# Nanobody mutants against a Leptospira 2Fe-2S ferredoxin

Target, a 2Fe-2S family ferredoxin from Leptospira: MSNFYTKHVFVCENVRAEGERVSCGRSGSIQLLASLKKKMKDLSMEGKVRIQRAGCLDRCELGPVQVSYPEGRWFSLKTEEDVDIFLKYYIQSEQIEKIEHLIIKENQ

Starting nanobody, numbered sequentially along the chain: QLQLVESGGGLVQAGGSMRLSCAASRNIIKFMAGWHRQAPGKQRELVATIFGDFEDYADSVKGRFTISRDNTKNTVYLQMNSLKVEDTAVYYCAALNIARLKEYWGQGTQVTVSS

Predicted complex (target, then binder):
């Protein structure tokens, strides 16, 4: 299935009740989404890359998760530094080798 | 498994209107849904998408087509107004399960716009 953007990034914002399974919203995903959107706007990338909140993506145990479409890459951005690295080396350029520590791999 | 079945296609005069429906076999609230079309001899093209409250459209259909969904009926719609001969195509419903990165497609419905 195609899309209108070079990248469409879905950010987990699911929040579960306290004491239940870990959720992305309780792991700081909401704050990271706000930072990501602001910095995307400052970079004038809104027309080429879409950042959109989503419900549960079923990977909340790995921390805050994001998935990029159409490439199907899964990320765990935990800090503002991670957001800056993601923007610089994934969004503004395609230097995947510089963000491998942010990528969620099947056997990790 | 998810099944998608399109309906509502047929013959319509230019300037007319038509509504396509895409019935899903189960709830698709967490899916990105979309409509594609393929004219004879051309590549399939994306027409519209919907996810949550966000809708997006190809430039060629903006202002004329509206994508919508009814989650209680598991149905996605494409309202097509001010139809043109160049809108003639087979229209396909598609849905993406974002969490699994799995795509599902309907069999398509023919839309023919006559002058």
């Amino acid at each position: 299935m195609s899309n209108f953007y070079t990248k469409h990034v879905f950010v987990c914002e699911n929040v579960r009740a306290e004491g239940e399974r870990v959720s992305c919203g309780r792991s700081g995903s909401i704050q990271l989404l706000a930072s990501l959107k602001k910095k995307m706007k400052d970079l004038s990338m809104e027309g080429k890359v879409r950042i959109q909140r989503a419900g549960c993506l079923d990977r909340c145990e790995l921390g805050p998760v994001q998935v990029s479409y159409p490439e199907g890459r899964w990320f765990s951005l935990k800090t503002e530094e991670d957001v800056d690295i993601f923007l610089k080396y994934y969004i503004q350029s395609e230097q995947i080798e510089k963000i491998e520590h942010l990528i969620i791999k099947e056997n990790q | 498994q998810l099944q998608l079945v399109e309906s509502g296609g047929g013959l319509v005069q230019a300037g007319g209107s038509m509504r396509l429906s895409c019935a899903a076999s189960r709830n698709i609230i967490k899916f990105m849904a979309g409509w594609h079309r393929q004219a004879p001899g051309k590549q399939r093209e994306l027409v519209a998408t919907i996810f949550g409250d966000f809708e997006d459209y190809a430039d060629s259909v903006k202002g004329r087509f509206t994508i919508s969904r009814d989650n209680t009926k598991n149905t996605v719609y494409l309202q097509m107004n001010s139809l043109k001969v160049e809108d003639t195509a087979v229209y396909y419903c598609a849905a993406l399960n974002i969490a699994r990165l799995k795509e599902y497609w309907g069999q398509g419905t023919q839309v023919t716009v006559s002058s």

All structures and outcomes here come from computational prediction, with no measurement of binding.

## CDR2 and CDR3

Q: Binder Asp56, in CDR2, lies against target Phe4 and hydrogen-bonds to target Tyr5. What does D56Y do?

A: The mutant is predicted to bind far more weakly than the starting design, which remains the template, the best design so far. No reliable pose emerges. A bulky ring may not fit where the short carboxylate makes its bond.

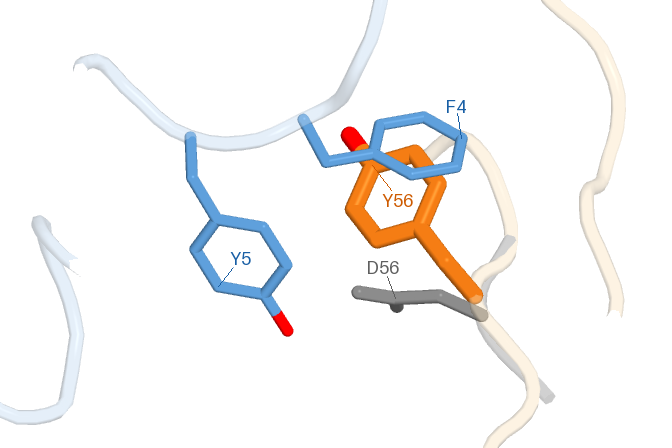
D56Y laid onto the template's pose near target Phe4 and Tyr5, with the old side chain gray, the new one orange and target residues blue. These views use one predicted model apiece and draw its polar contacts as dashes; the text counts only contacts that most of the models share.

Q: In CDR3, binder Leu96 contacts target Tyr69, and binder Ala99 contacts target Leu57. How do L96G and A99L fare together?

A: They score far below the template, and the binder cannot be placed with confidence. Lost packing at 96 or crowding at 99 could be responsible; the pair does not separate them.

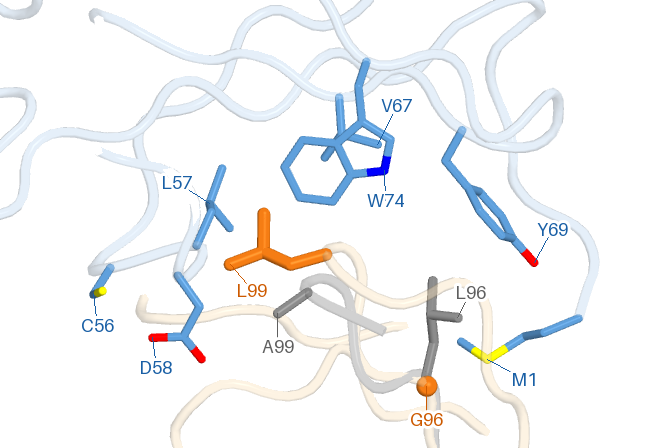
L96G and A99L laid onto the template's pose, with target Leu57, Tyr69 and Trp74.

Q: Binder Thr49, in CDR2, only grazes target Met1 and Phe4. What follows from T49K?

A: The mutation is predicted to diminish binding sharply and leaves the pose uncertain. A long, charged lysine probably suits this largely nonpolar spot poorly.

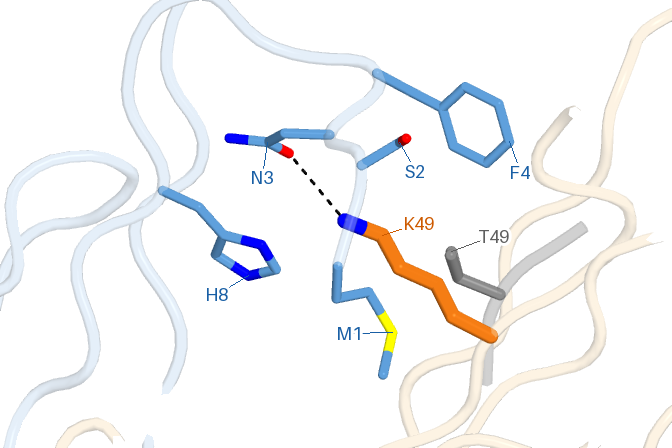
T49K beside target Met1, Phe4 and His8.

Q: In CDR3, binder Ile98 rests on target Phe10. Binder Glu103 lies against target Met1 and hydrogen-bonds to its backbone and to target Tyr69. What happens with I98H plus E103M?

A: The mutant comes out far behind in the prediction, without a dependable pose. Histidine brings polarity to a nonpolar contact, and methionine cannot replace the carboxylate's bonds, so either mutation could contribute.

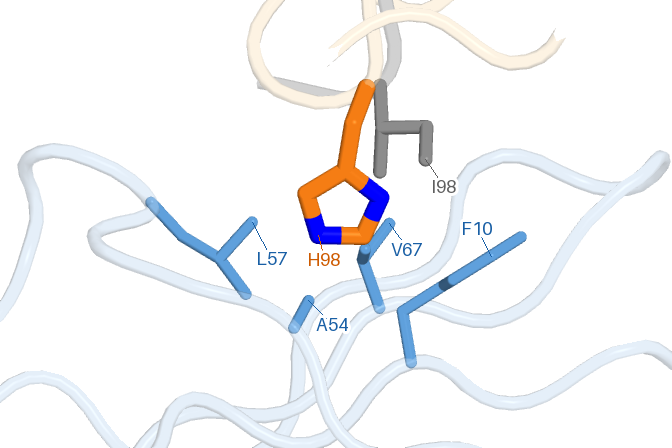
I98H laid onto the template's pose, with target Phe10, Ala54, Leu57 and Val67.

Q: Binder Leu101, in CDR3, sits against target Val67 and Gly72. What is the effect of L101G?

A: This mutant is predicted to bind more tightly and becomes the template. Binder Gly101 makes a backbone hydrogen bond to target Tyr69, while binder His36 loses its bond to target Ser2. Removing the side chain may let the loop settle closer to the target.

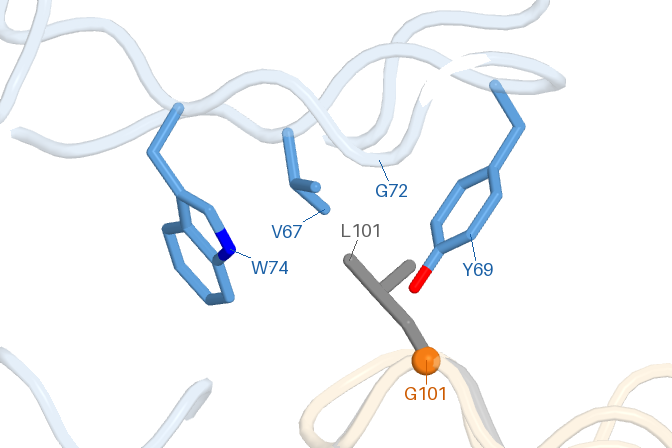
L101G with target Val67, Tyr69, Gly72 and Trp74.

Q: Binder Leu96 still leans on target Tyr69. How does L96D compare with the new template?

A: It scores far lower, and no trustworthy pose results. Aspartate probably gives up nonpolar contact with the ring while bringing a charge that is costly to bury.

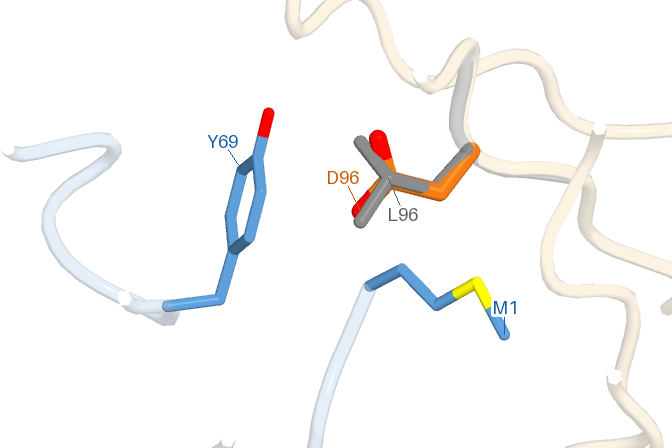
L96D laid onto the template's pose beside target Met1 and Tyr69.

Q: Binder Ala58, in CDR2, touches target Phe4. What does A58F do?

A: Predicted binding is much weaker. The new ring finds no lasting target contact. Binder His36 and Trp105 also lose contact with target Met1, as does binder Phe51 with target Gln52, suggesting that the added bulk shifts the whole binder.

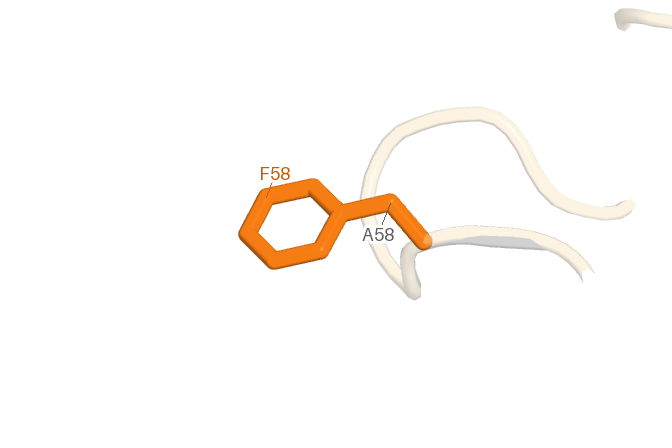
A58F with the old binder laid onto the new pose and no target residue near enough to draw.

Q: Binder Ala99, in CDR3, meets target Leu57. How does A99I fare?

A: It comes out ahead in the prediction and joins L101G in the template. Isoleucine keeps the contact with target Leu57, and binder Lys30 in CDR1 gains hydrogen bonds to the backbone of target Ala54 and Cys56. A fuller nonpolar fit may steady the binder against this target loop.

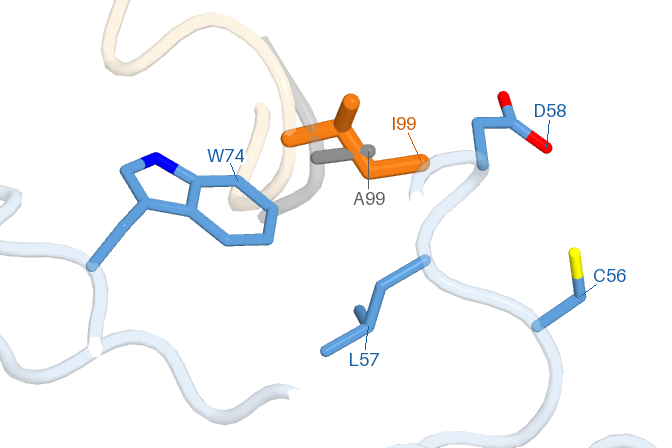
A99I with target Cys56, Leu57, Asp58 and Trp74.

Q: Binder Glu55, in CDR2, has no consistent contact with the target. Does E55T matter?

A: The mutant scores about level with the template and is not kept. Threonine finds no regular partner either, which may explain the tolerance, although binder Phe51 loses its backbone hydrogen bond to target Gln52.

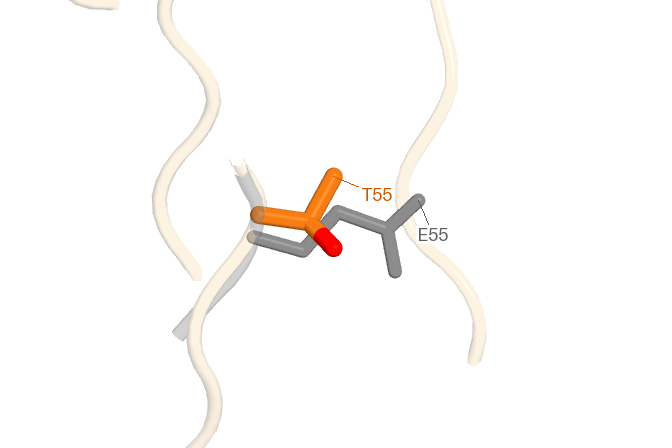
E55T, with no target residue close enough to show.

Q: Binder Ala58 contacts target Phe4, and binder Ile99 contacts target Leu57. What comes of combining A58L and I99Y?

A: The pair is predicted to diminish binding greatly. Binder Leu58 only brushes target Phe4. Binder Tyr99 lies against target Cys56 and Leu57 and hydrogen-bonds to the Cys56 backbone, but binder Lys30 loses its bonds to that loop. Either larger side chain may disturb the fit, and the new bond evidently does not compensate.

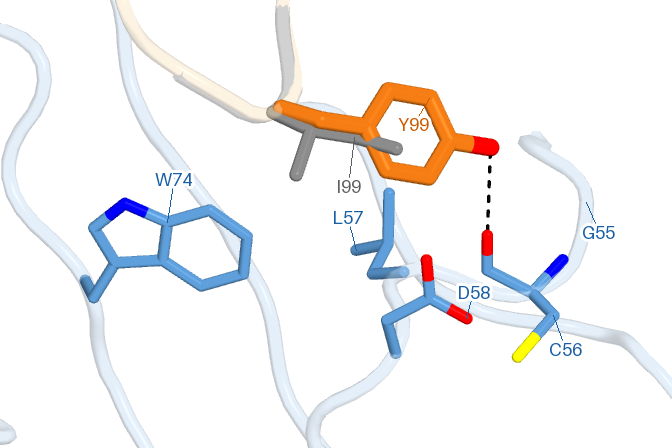
I99Y with target Gly55, Cys56, Leu57 and Trp74.

## CDR1 and the other loops around target Met1 and Phe10

Q: Binder Met32, in CDR1, nestles against target Met1. What happens with M32S?

A: The mutant falls far behind the template in the prediction, and its placement is uncertain. Small, polar serine probably leaves a gap where methionine supplies nonpolar surface.

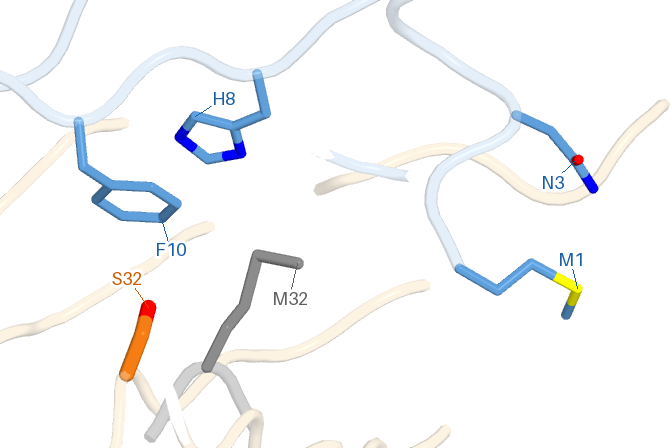
M32S with target Met1, Asn3, His8 and Phe10.

Q: Binder Met32 contacts target Met1, while binder Tyr57 in CDR2 just reaches target Phe4. How do M32L and Y57V fare together?

A: They are predicted to boost binding, and both enter the template. Binder Leu32 touches target Phe10 as well as Met1, binder Val57 remains marginal, and binder Phe51 loses its backbone bond to target Gln52. The added Phe10 contact is a plausible cause, but neither mutation is tested alone.

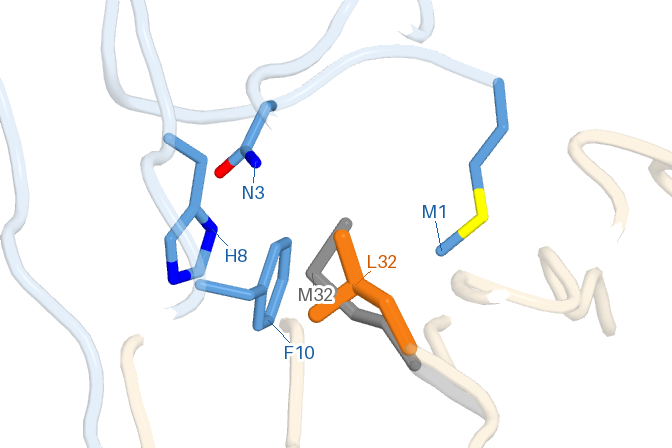
M32L with target Met1, Asn3, His8 and Phe10.

## CDR3 at target Tyr69

Q: Binder Gly101 hydrogen-bonds through its backbone to target Tyr69. What does G101V do?

A: The mutant is predicted to bind far more weakly and has no reliable pose. Since leucine also trails glycine here, the loop may need either the room or the backbone angles that glycine allows.

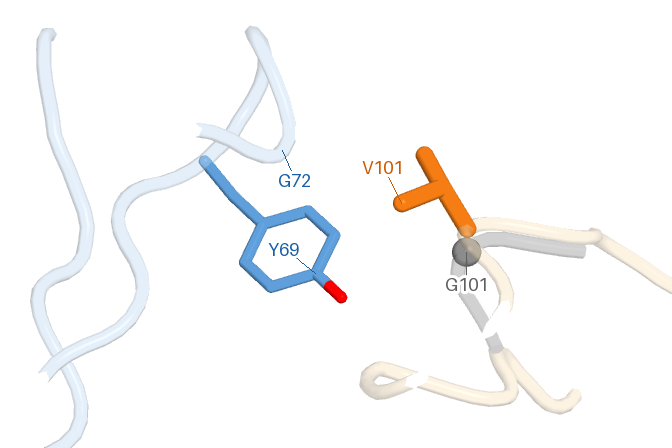
G101V beside target Tyr69 and Gly72.

Q: Binder Ile98 now contacts target Phe10 and Tyr69, with a backbone hydrogen bond to the latter. What is the effect of I98L?

A: It scores below the template and is dropped. Leucine keeps the same partners and the same bond, so the contacts do not explain the loss.

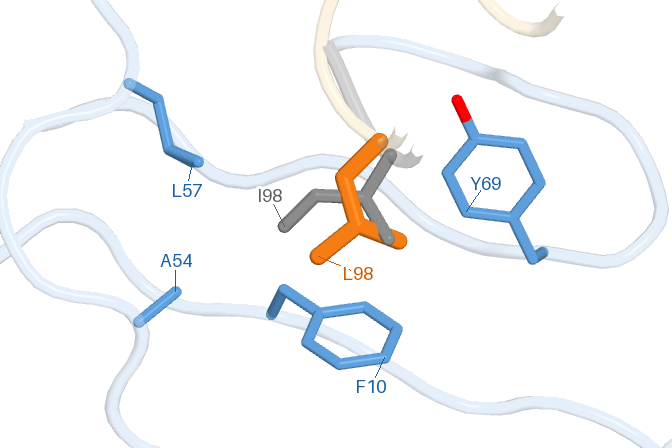
I98L with target Phe10, Ala54, Leu57 and Tyr69.

## CDR2 at target Phe4 and Tyr5

Q: Binder Asp56 touches target Phe4 and hydrogen-bonds to target Tyr5. How does D56E compare?

A: Predicted binding is essentially unchanged, and aspartate stays. Glutamate preserves these interactions and also rests against target Tyr5. Given the result with tyrosine, the carboxylate seems to matter more than its exact reach.

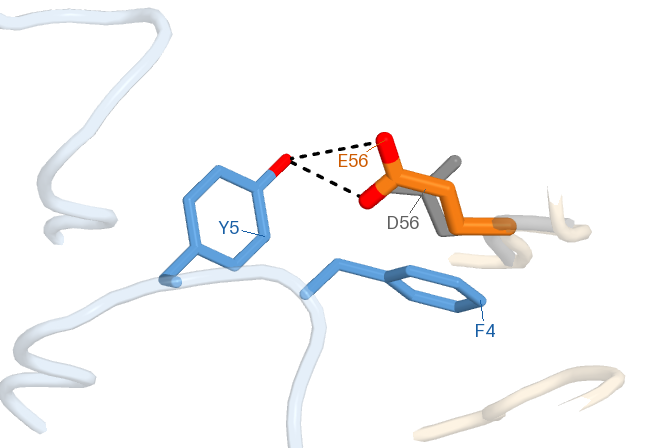
D56E beside target Phe4 and Tyr5.

Q: Binder Val57 makes only glancing contact with target Phe4. What follows from V57M?

A: The mutant comes out about even in the prediction, so the template stands. Methionine also just skims target Phe4, suggesting that this side chain contributes little to the interface.

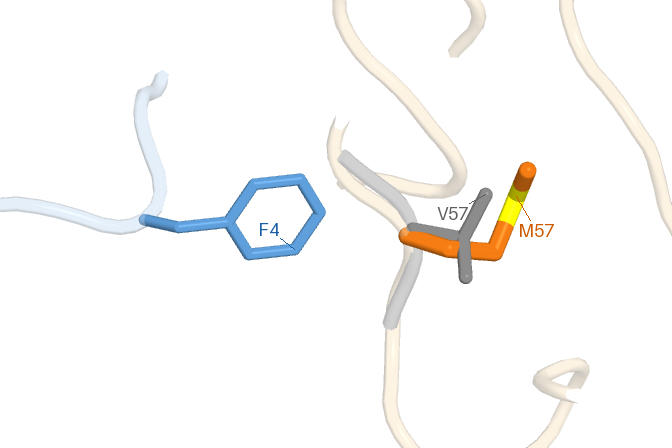
V57M near target Phe4.

Q: In the current template, binder Thr49 sits against target Phe4. What does T49V do?

A: It scores about the same and is not carried forward. Valine keeps that contact, and binder Phe54 gains one with target His8. Valine resembles threonine in shape and lysine does not, so a compact side chain appears to count for more than the hydroxyl.

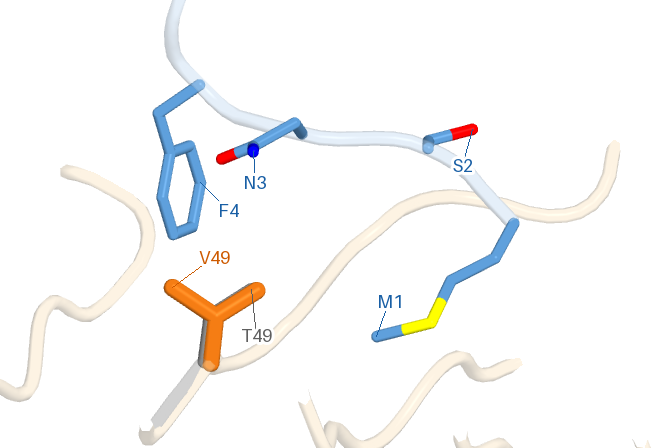
T49V with target Met1, Ser2, Asn3 and Phe4.

## CDR3 at target Leu57

Q: Binder Ile99 lies against target Leu57. What happens with I99A in this template?

A: The mutant is predicted to bind more weakly, so isoleucine stays. Alanine only grazes target Leu57, Tyr69 and Trp74. Binder Lys30 loses its bond to the backbone of target Ala54, and binder Leu32 loses contact with target Phe10. As with A99I, isoleucine seems to help hold CDR1 in place.

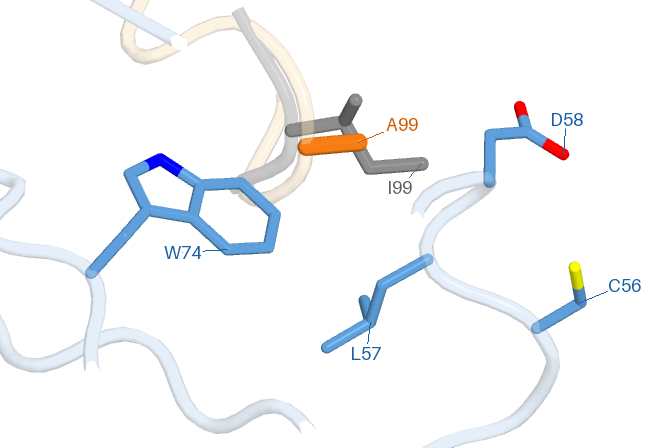
I99A with target Cys56, Leu57, Asp58 and Trp74.

## The whole interface

The best design carries M32L, Y57V, A99I and L101G. It scores far above the starting nanobody, and its interface is predicted with confidence.

Its sequence: QLQLVESGGGLVQAGGSMRLSCAASRNIIKFLAGWHRQAPGKQRELVATIFGDFEDVADSVKGRFTISRDNTKNTVYLQMNSLKVEDTAVYYCAALNIIRGKEYWGQGTQVTVSS

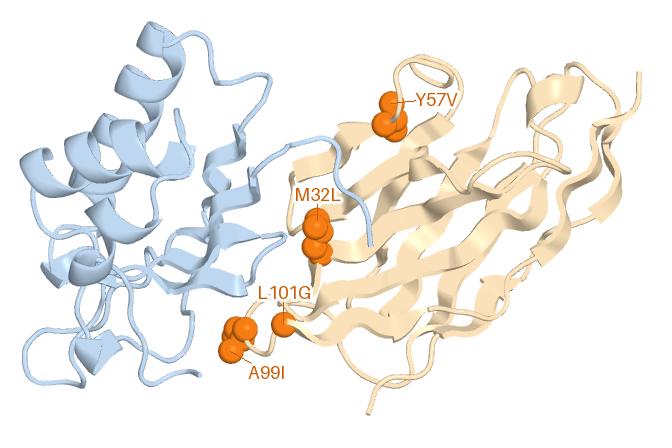
The final complex, with the target pale blue, the binder pale orange and side chains that differ from the start as orange spheres.

At the target's N-terminus, the predictions favor enclosing Met1 with binder Leu32, His36, Ala94, Glu103 and Trp105, with the glutamate also bonding to its backbone. Target Phe4 is met by binder Leu46, Thr49, Asp56 and Ala58. Here the preferred binder residues are a compact threonine or valine at 49, a small alanine at 58, and either acidic residue at 56 to bond with target Tyr5.

Across the target's strands, the favored design sets binder Phe51 against target Phe10 and Gln52, and binder Phe54 against target Arg50 and Gln52. CDR3 does best with nonpolar Leu96 and Ile98 on target Tyr69, and with glycine at 101 for a backbone bond to that tyrosine. At the neighboring target loop, binder Ile99 covers target Leu57 while binder Lys30 bonds to the backbone of target Ala54 and Cys56. Binder positions 55 and 57 appear more tolerant.

In the binder, the predictions argue against lysine at 49, aspartate at 96, serine at 32, aromatic bulk at 56 or 58, and branched side chains at 101. At 98 and 99 they favor keeping isoleucine, as even leucine at 98 or alanine at 99 lowers predicted binding.